The target was a DUF427 domain-containing protein from Actinomycetota, possibly a single domain of it: MYVSSQIEIEATKRRVTVRIGNTTIAESTRAQRMTEGDLPVRHYLPSEDVMMEMLEPSETITHCPYKGDARYWNVTVEGSEFKDMVWSYSTPLEEVSAIAGLLCFYDERVSLEVGE

The starting binder was a 125-residue nanobody, numbered here sequentially rather than by an antibody scheme: QVQLVESGGGLVQAGGSLRLSCAASGFTVRTYAMAWFRRAPGKEREFVAAISSRRGDTYYADSVKGRFTISRDHAKNTVSLQMNSLRPEDTAVYYCAAGDFPDGYSVNDKNYDYWGQGTRVTVSA

Computed backbone of the complex, before any changes:
Amino acid sequence: MYVSSQIEIEATKRRVTVRIGNTTIAESTRAQRMTEGDLPVRHYLPSEDVMMEMLEPSETITHCPYKGDARYWNVTVEGSEFKDMVWSYSTPLEEVSAIAGLLCFYDERVSLEVGE
Amino acid sequence: QVQLVESGGGLVQAGGSLRLSCAASGFTVRTYAMAWFRRAPGKEREFVAAISSRRGDTYYADSVKGRFTISRDHAKNTVSLQMNSLRPEDTAVYYCAAGDFPDGYSVNDKNYDYWGQGTRVTVSA
Repeated sequence: MYVSSQIEIEATKRRVTVRIGNTTIAESTRAQRMTEGDLPVRHYLPSEDVMMEMLEPSETITHCPYKGDARYWNVTVEGSEFKDMVWSYSTPLEEVSAIAGLLCFYDERVSLEVGE
Repeated sequence: QVQLVESGGGLVQAGGSLRLSCAASGFTVRTYAMAWFRRAPGKEREFVAAISSRRGDTYYADSVKGRFTISRDHAKNTVSLQMNSLRPEDTAVYYCAAGDFPDGYSVNDKNYDYWGQGTRVTVSA
């Protein structure tokens, strides 16, 4: 079995803002920024910085051999439901423990902005 | 519009080999998780193999590890399942599926967005 060492996690104080349409669903200066090989850069946010009342748990679970099992949430904005837009690794593998319980958004499907 | 079309199924004797192919249109196989599931008569559909988006990590059900190989061809926009050392219990309709996951795979067929119509594999004793 081969375990990739291409995962890097760095705490950042840059402001990450997540929106669907004109609605802000998360805003944080405490993100964990993950780079992982050729995958898109991801920002994992503490749940305290997320509009959790807009999230409903999903039945979706996926497995990654390098991070563990991810659980998902749907997001509801102005009566529209967006399936599986948020995921989290609540019990990740030890190598990536820094993202345990943090929430990550599907950048490709939301508006995610990182300030400078 | 998205389509998945499986081919390559048929009748084969135990110990033999088959190669299934799944042609995709309307998206590129590189950017989706691609998976094979199968449904034996009287049973629920079960996970067989997957290949993750972009990175291309492969995953297999325990029952097929070492015998089956999933692969993709970006130029032909296809995903294949090479099945070796076939057994009668591998008899099933095999389905190709595509899912838009940030990483990894799911063994739950309900998490995949797009499906082919299936190709039948029969393994005789």

The site comprised strands and loops, including target residues Glu59 to Lys67, the aromatic Tyr72, Trp87 and Tyr106, and the charged Glu36 and Arg109. The nanobody met it mainly through CDR3, supported by CDR2. All structures and binding effects described here were predicted by computation, and none was measured experimentally.

## Trial 1: Asp100 and Phe101

The starting binder, as the first working design, received valine in place of Asp100 and tyrosine in place of Phe101. The aspartate had hydrogen-bonded to target Tyr106 and paired with Arg109, while the phenylalanine lay against target Thr62. The variant came out far behind in the prediction and could not be placed reliably. Losing the salt bridge was a plausible cause, although neither mutation was tested alone.

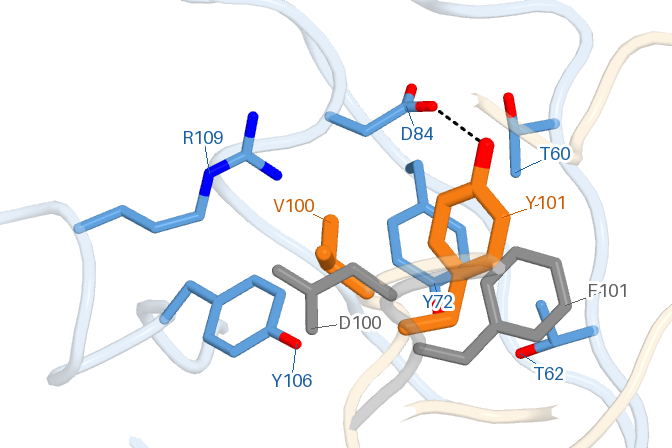
Binder Val100 and Tyr101 near target Thr62, Tyr106 and Arg109, with old side chains gray, new ones orange and target residues blue. Throughout, dashed lines are the polar contacts of just the one model drawn; the discussion ignores those that don't recur across predictions.

## Trial 2: Thr31 and Asp103

Aspartate in place of Thr31, which had no stable contact, accompanied glycine in place of Asp103, which touched target Cys64 and paired with Lys67 near the like-charged Glu36. The prediction put this pair behind. Its binding mode was uncertain, but losing the lysine's partner may have outweighed any relief from repulsion.

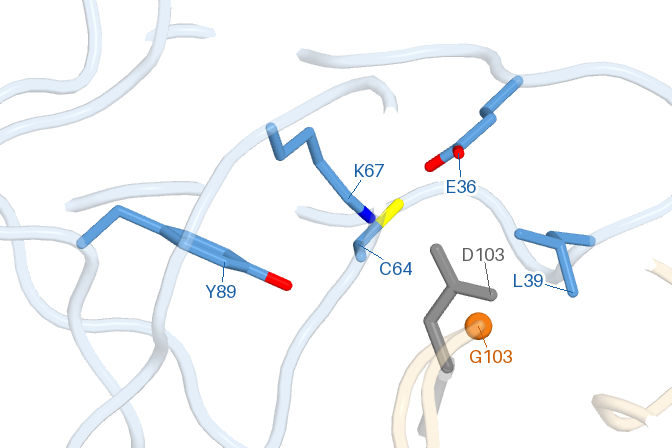
Glycine in place of binder Asp103, with target Glu36, Cys64 and Lys67.

## Trial 3: Arg55 and Lys110

This trial put methionine in place of Arg55 and tyrosine in place of Lys110. The arginine had formed a salt bridge with target Glu36 and leaned on Tyr66; the lysine only grazed target Lys83. The design fell far behind in the prediction, with no dependable placement. Methionine's inability to pair with glutamate may have contributed.

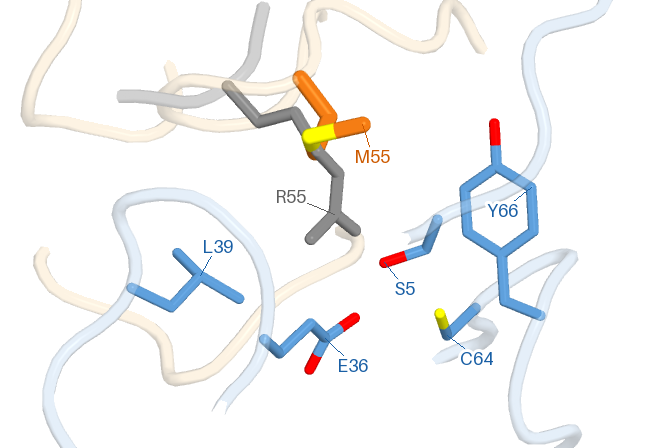
Methionine in place of binder Arg55, with target Glu36 and Tyr66.

## Trial 4: Arg54 and Asp103

Glycine was introduced in place of both Arg54, which rested on target Leu39 and Pro40, and Asp103, the partner of target Lys67. The result came out behind in the prediction. No convincing complex emerged, though two glycines would remove side-chain contacts and could loosen both loops.

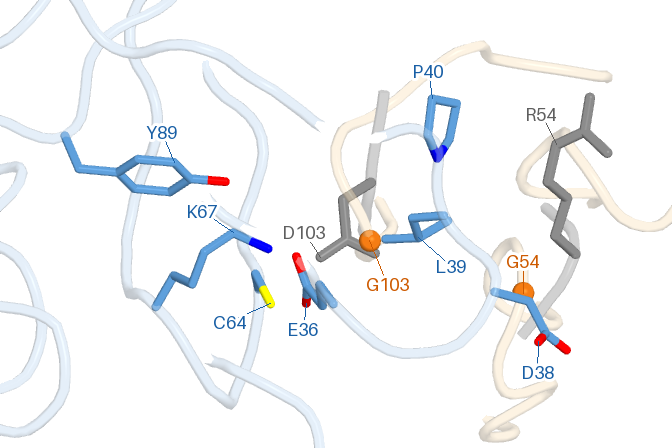
Glycines in place of binder Arg54 and Asp103, with target Leu39, Pro40 and Lys67.

## Trial 5: Gly99 and Lys110

Serine in place of Gly99, which lacked a steady contact, was combined with arginine in place of Lys110, which brushed target Lys83. The variant came out ahead in the prediction and became the working design. Arg110 formed a salt bridge with target Glu59, Ser99 found no partner, and binder Asp100 lost one hydrogen bond to target Tyr106. Arginine's longer reach offered a likely explanation, but serine might also have shaped the loop.

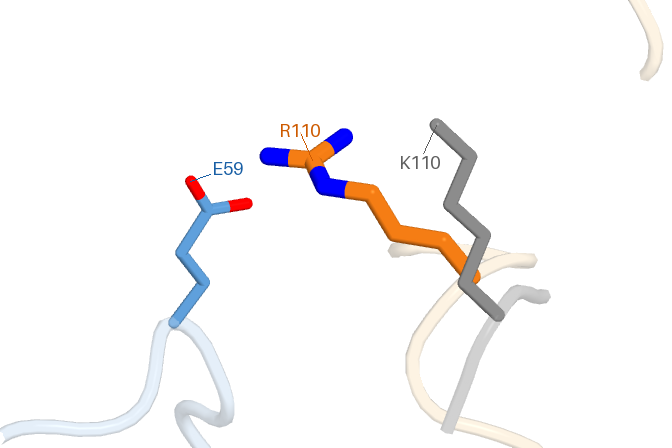
Arginine in place of binder Lys110, with target Glu59.

## Trial 6: Asp103 and Val107

The mutations were glutamine in place of Asp103, still paired with target Lys67, and glutamate in place of Val107, which made no lasting contact. In the prediction they came out behind. Gln103 hydrogen-bonded to target Tyr72 and lay against Trp87, perhaps a poor exchange for the salt bridge. Glu107 remained without a partner.

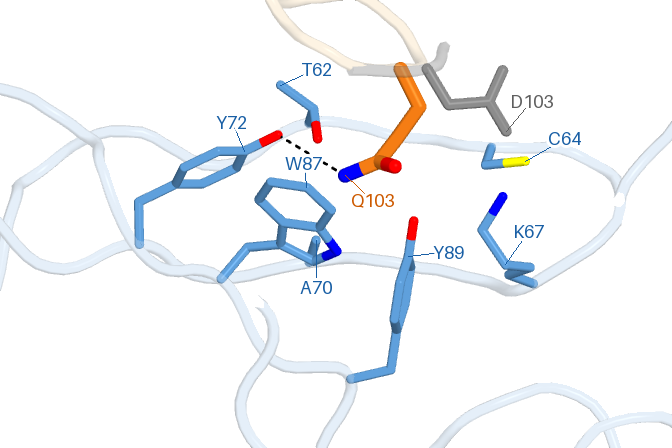
Glutamine in place of binder Asp103, with target Lys67, Tyr72 and Trp87.

## Trial 7: Asp103 and Asn111

Isoleucine was tried in place of Asp103, target Lys67's partner, with alanine in place of Asn111, which touched target Thr60 and hydrogen-bonded to the Ile61 backbone. The prediction left this design far behind. Ile103 settled against target Trp87 and Tyr89, while Ala111 scarcely reached the surface. Hydrophobic contact apparently did not repay two lost polar interactions.

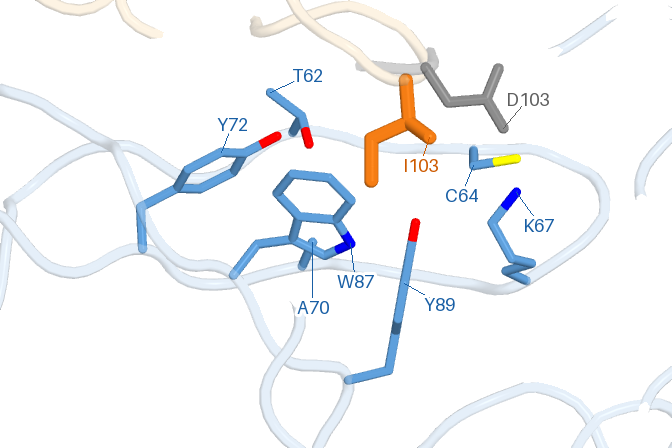
Isoleucine in place of binder Asp103, with target Lys67, Trp87 and Tyr89.

## Trial 8: Ser53 and Tyr105

Isoleucine in place of Ser53, which skimmed target Leu39, came with glycine in place of Tyr105, which lay against target His63 and shared a backbone hydrogen bond with it. The pair came out far behind in the prediction, its position unresolved. Glycine may have cost both ring contact and backbone rigidity.

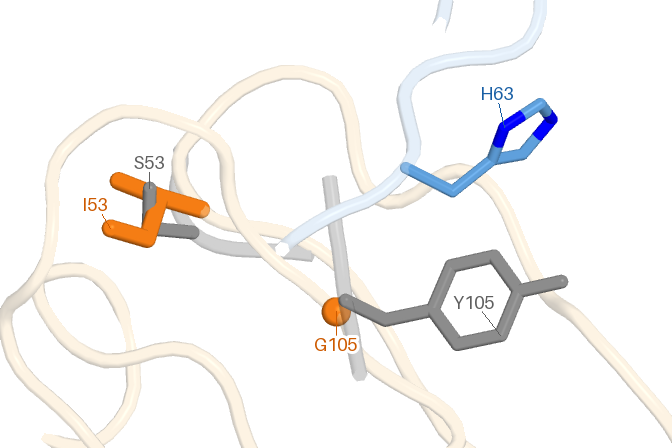
Binder mutations Ile53 and Gly105 overlaid on the earlier pose, with target His63.

## Trial 9: Gly104, Asn111 and Asp113

This variant carried serine in place of Gly104, histidine in place of Asn111 and tyrosine in place of Asp113. On the target, the original residues had respectively grazed His63 and Cys64, engaged Thr60 and Ile61, and paired with Lys83. It finished far behind in the prediction. Without a trustworthy complex, crowding and the lost salt bridge remained conjectures.

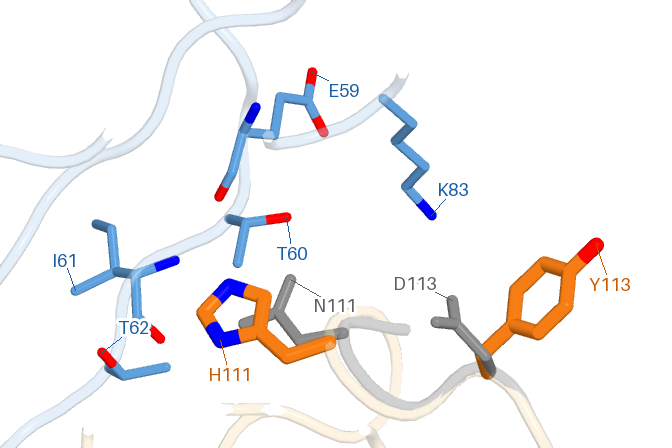
Binder mutations His111 and Tyr113 overlaid on the earlier pose, with target Thr60, Ile61 and Lys83.

## Trial 10: Pro102, Gly104 and Ser106

Valine in place of Pro102 was joined by asparagine in place of Gly104 and tyrosine in place of Ser106. The proline had nestled among target Tyr72, Trp87 and Tyr106, the glycine had brushed target His63 and Cys64, and the serine had hydrogen-bonded to the target Ile61 backbone. The combination came out far behind in the prediction and found no settled position. Losing proline's constraint while enlarging two small residues may have distorted CDR3.

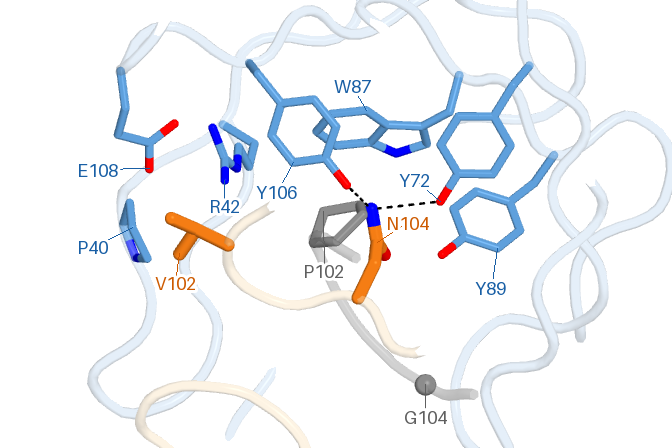
Binder mutations Val102 and Asn104, with target Tyr72, Trp87 and Tyr106.

## Trial 11: Met34 and Asn111

Isoleucine went in place of Met34, which had no steady target contact, and valine in place of Asn111, which engaged target Thr60 and Ile61. The prediction placed the variant ahead, and both mutations entered the working design. Val111 gave up the hydrogen bond but lay against target Glu59 and Thr60, and binder Arg110 gained close contact with that glutamate. A snugger fit may have helped, as might an indirect effect of Ile34, which stayed off the interface.

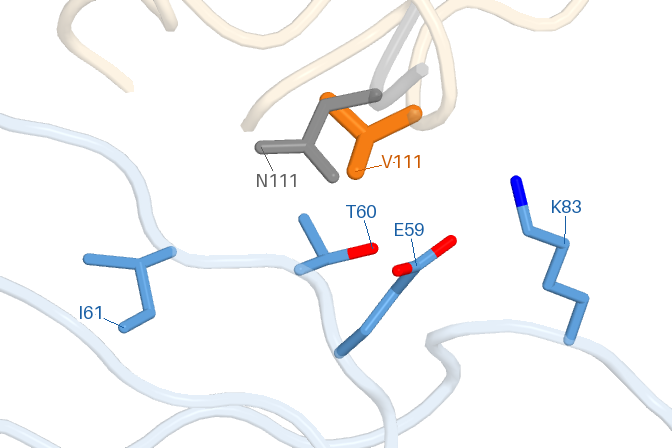
Valine in place of binder Asn111, with target Glu59, Thr60 and Ile61.

## Trial 12: Arg55 and Asp100

Glutamine stood in place of both Arg55 and Asp100, the salt-bridge partners of target Glu36 and Arg109. This design came out behind in the prediction. Gln55 hydrogen-bonded to the target Asp38 backbone and touched Leu39, while Gln100 hydrogen-bonded to target Tyr106 and Arg109. Neutral hydrogen bonds seemed an incomplete substitute for charge pairs.

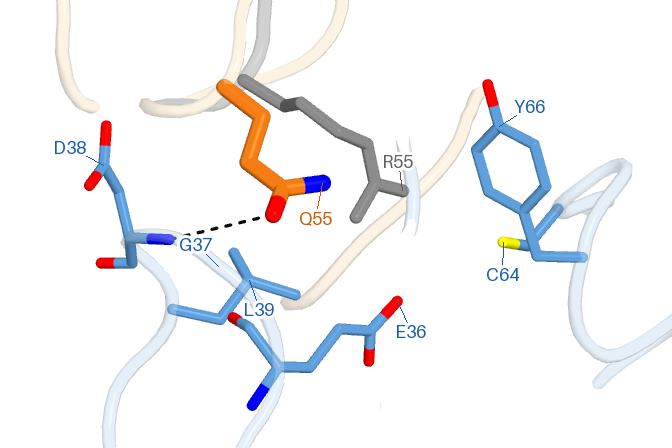
Glutamine in place of binder Arg55, with target Glu36, Asp38 and Leu39.

## Trial 13: Tyr105 and Arg110

Serine in place of Tyr105, which rested on target His63, was paired with asparagine in place of Arg110, the partner of target Glu59. Together they came out far behind in the prediction. Ser105 kept the backbone hydrogen bond without the ring contact, and Asn110 reduced the salt bridge to a hydrogen bond. Either loss could have mattered.

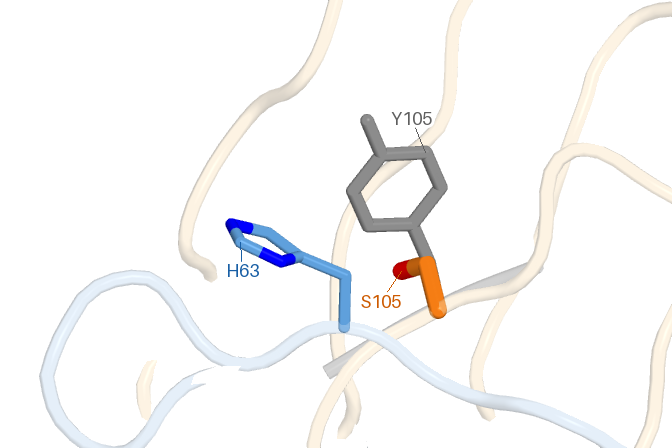
Serine in place of binder Tyr105, with target His63.

## Trial 14: Asp57 and Phe101

The binder received isoleucine in place of Asp57, which lightly touched target Pro65 and Tyr66, and serine in place of Phe101, which covered target Thr62. It dropped far behind in the prediction, with no reliable binding mode. As in trial 1, a change at Phe101 was suspect but not isolated.

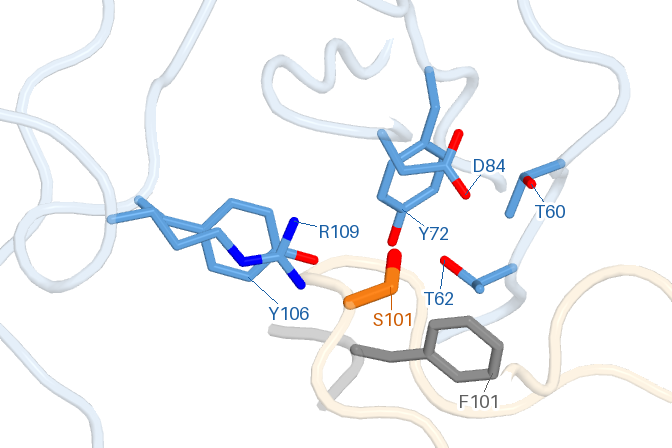
Serine in place of binder Phe101, overlaid on the earlier pose, with target Thr60 and Thr62.

## Trial 15: Tyr59, Asn108 and Val111

This trial combined asparagine in place of Tyr59, proline in place of Asn108 and glutamine in place of Val111. On the target, the tyrosine had rested on Pro65, the asparagine had grazed Glu59, and the valine had met Glu59 and Thr60. The variant came out ahead in the prediction and was kept. Gln111 hydrogen-bonded to the backbones of target Glu59 and Ile61 while still touching Thr60; Asn59 and Pro108 made no stable contacts. Binder Arg54 gained a salt bridge with target Glu108, and binder Asp57 took over against target Pro65, although a few other contacts lapsed. The new polar bonds probably contributed, and proline may have stiffened the loop.

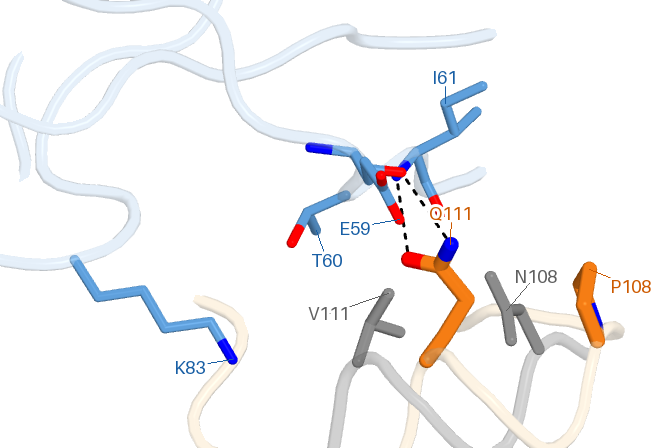
Binder mutations Pro108 and Gln111, with target Glu59, Thr60 and Ile61.

## The resulting design

The best design carried the mutations of trials 5, 11 and 15 and came out far ahead of the start in the prediction: QVQLVESGGGLVQAGGSLRLSCAASGFTVRTYAIAWFRRAPGKEREFVAAISSRRGDTNYADSVKGRFTISRDHAKNTVSLQMNSLRPEDTAVYYCAASDFPDGYSVPDRQYDYWGQGTRVTVSA

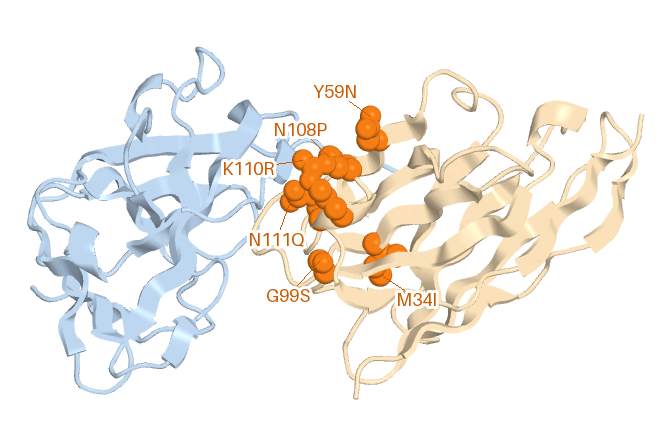
The final complex, with the target pale blue, the binder pale orange and side chains that differ from the start as orange spheres.

In this confidently modelled interface, CDR3 carried most of the contact. The predictions favored proline at binder position 102 against the target's aromatic cluster, phenylalanine at 101 over target Thr62, tyrosine at 105 along target His63, and small residues at 104 and 106. At 111, designs advanced with valine and then with glutamine, which combined surface contact with hydrogen bonds to the target backbone.

Around this core, the predictions favored complementary charges: binder Arg54 and Arg55 opposite target Glu108 and Glu36, and binder Asp100, Asp103 and Asp113 opposite target Arg109, Lys67 and Lys83. Arginine was also retained at 110, although its salt bridge was not among the final contacts. Because mutations always came in groups, these preferences remained inferences. Taken together, the predictions argued against neutralizing the charge pairs, stripping the aromatic rings or crowding the small residues of CDR3.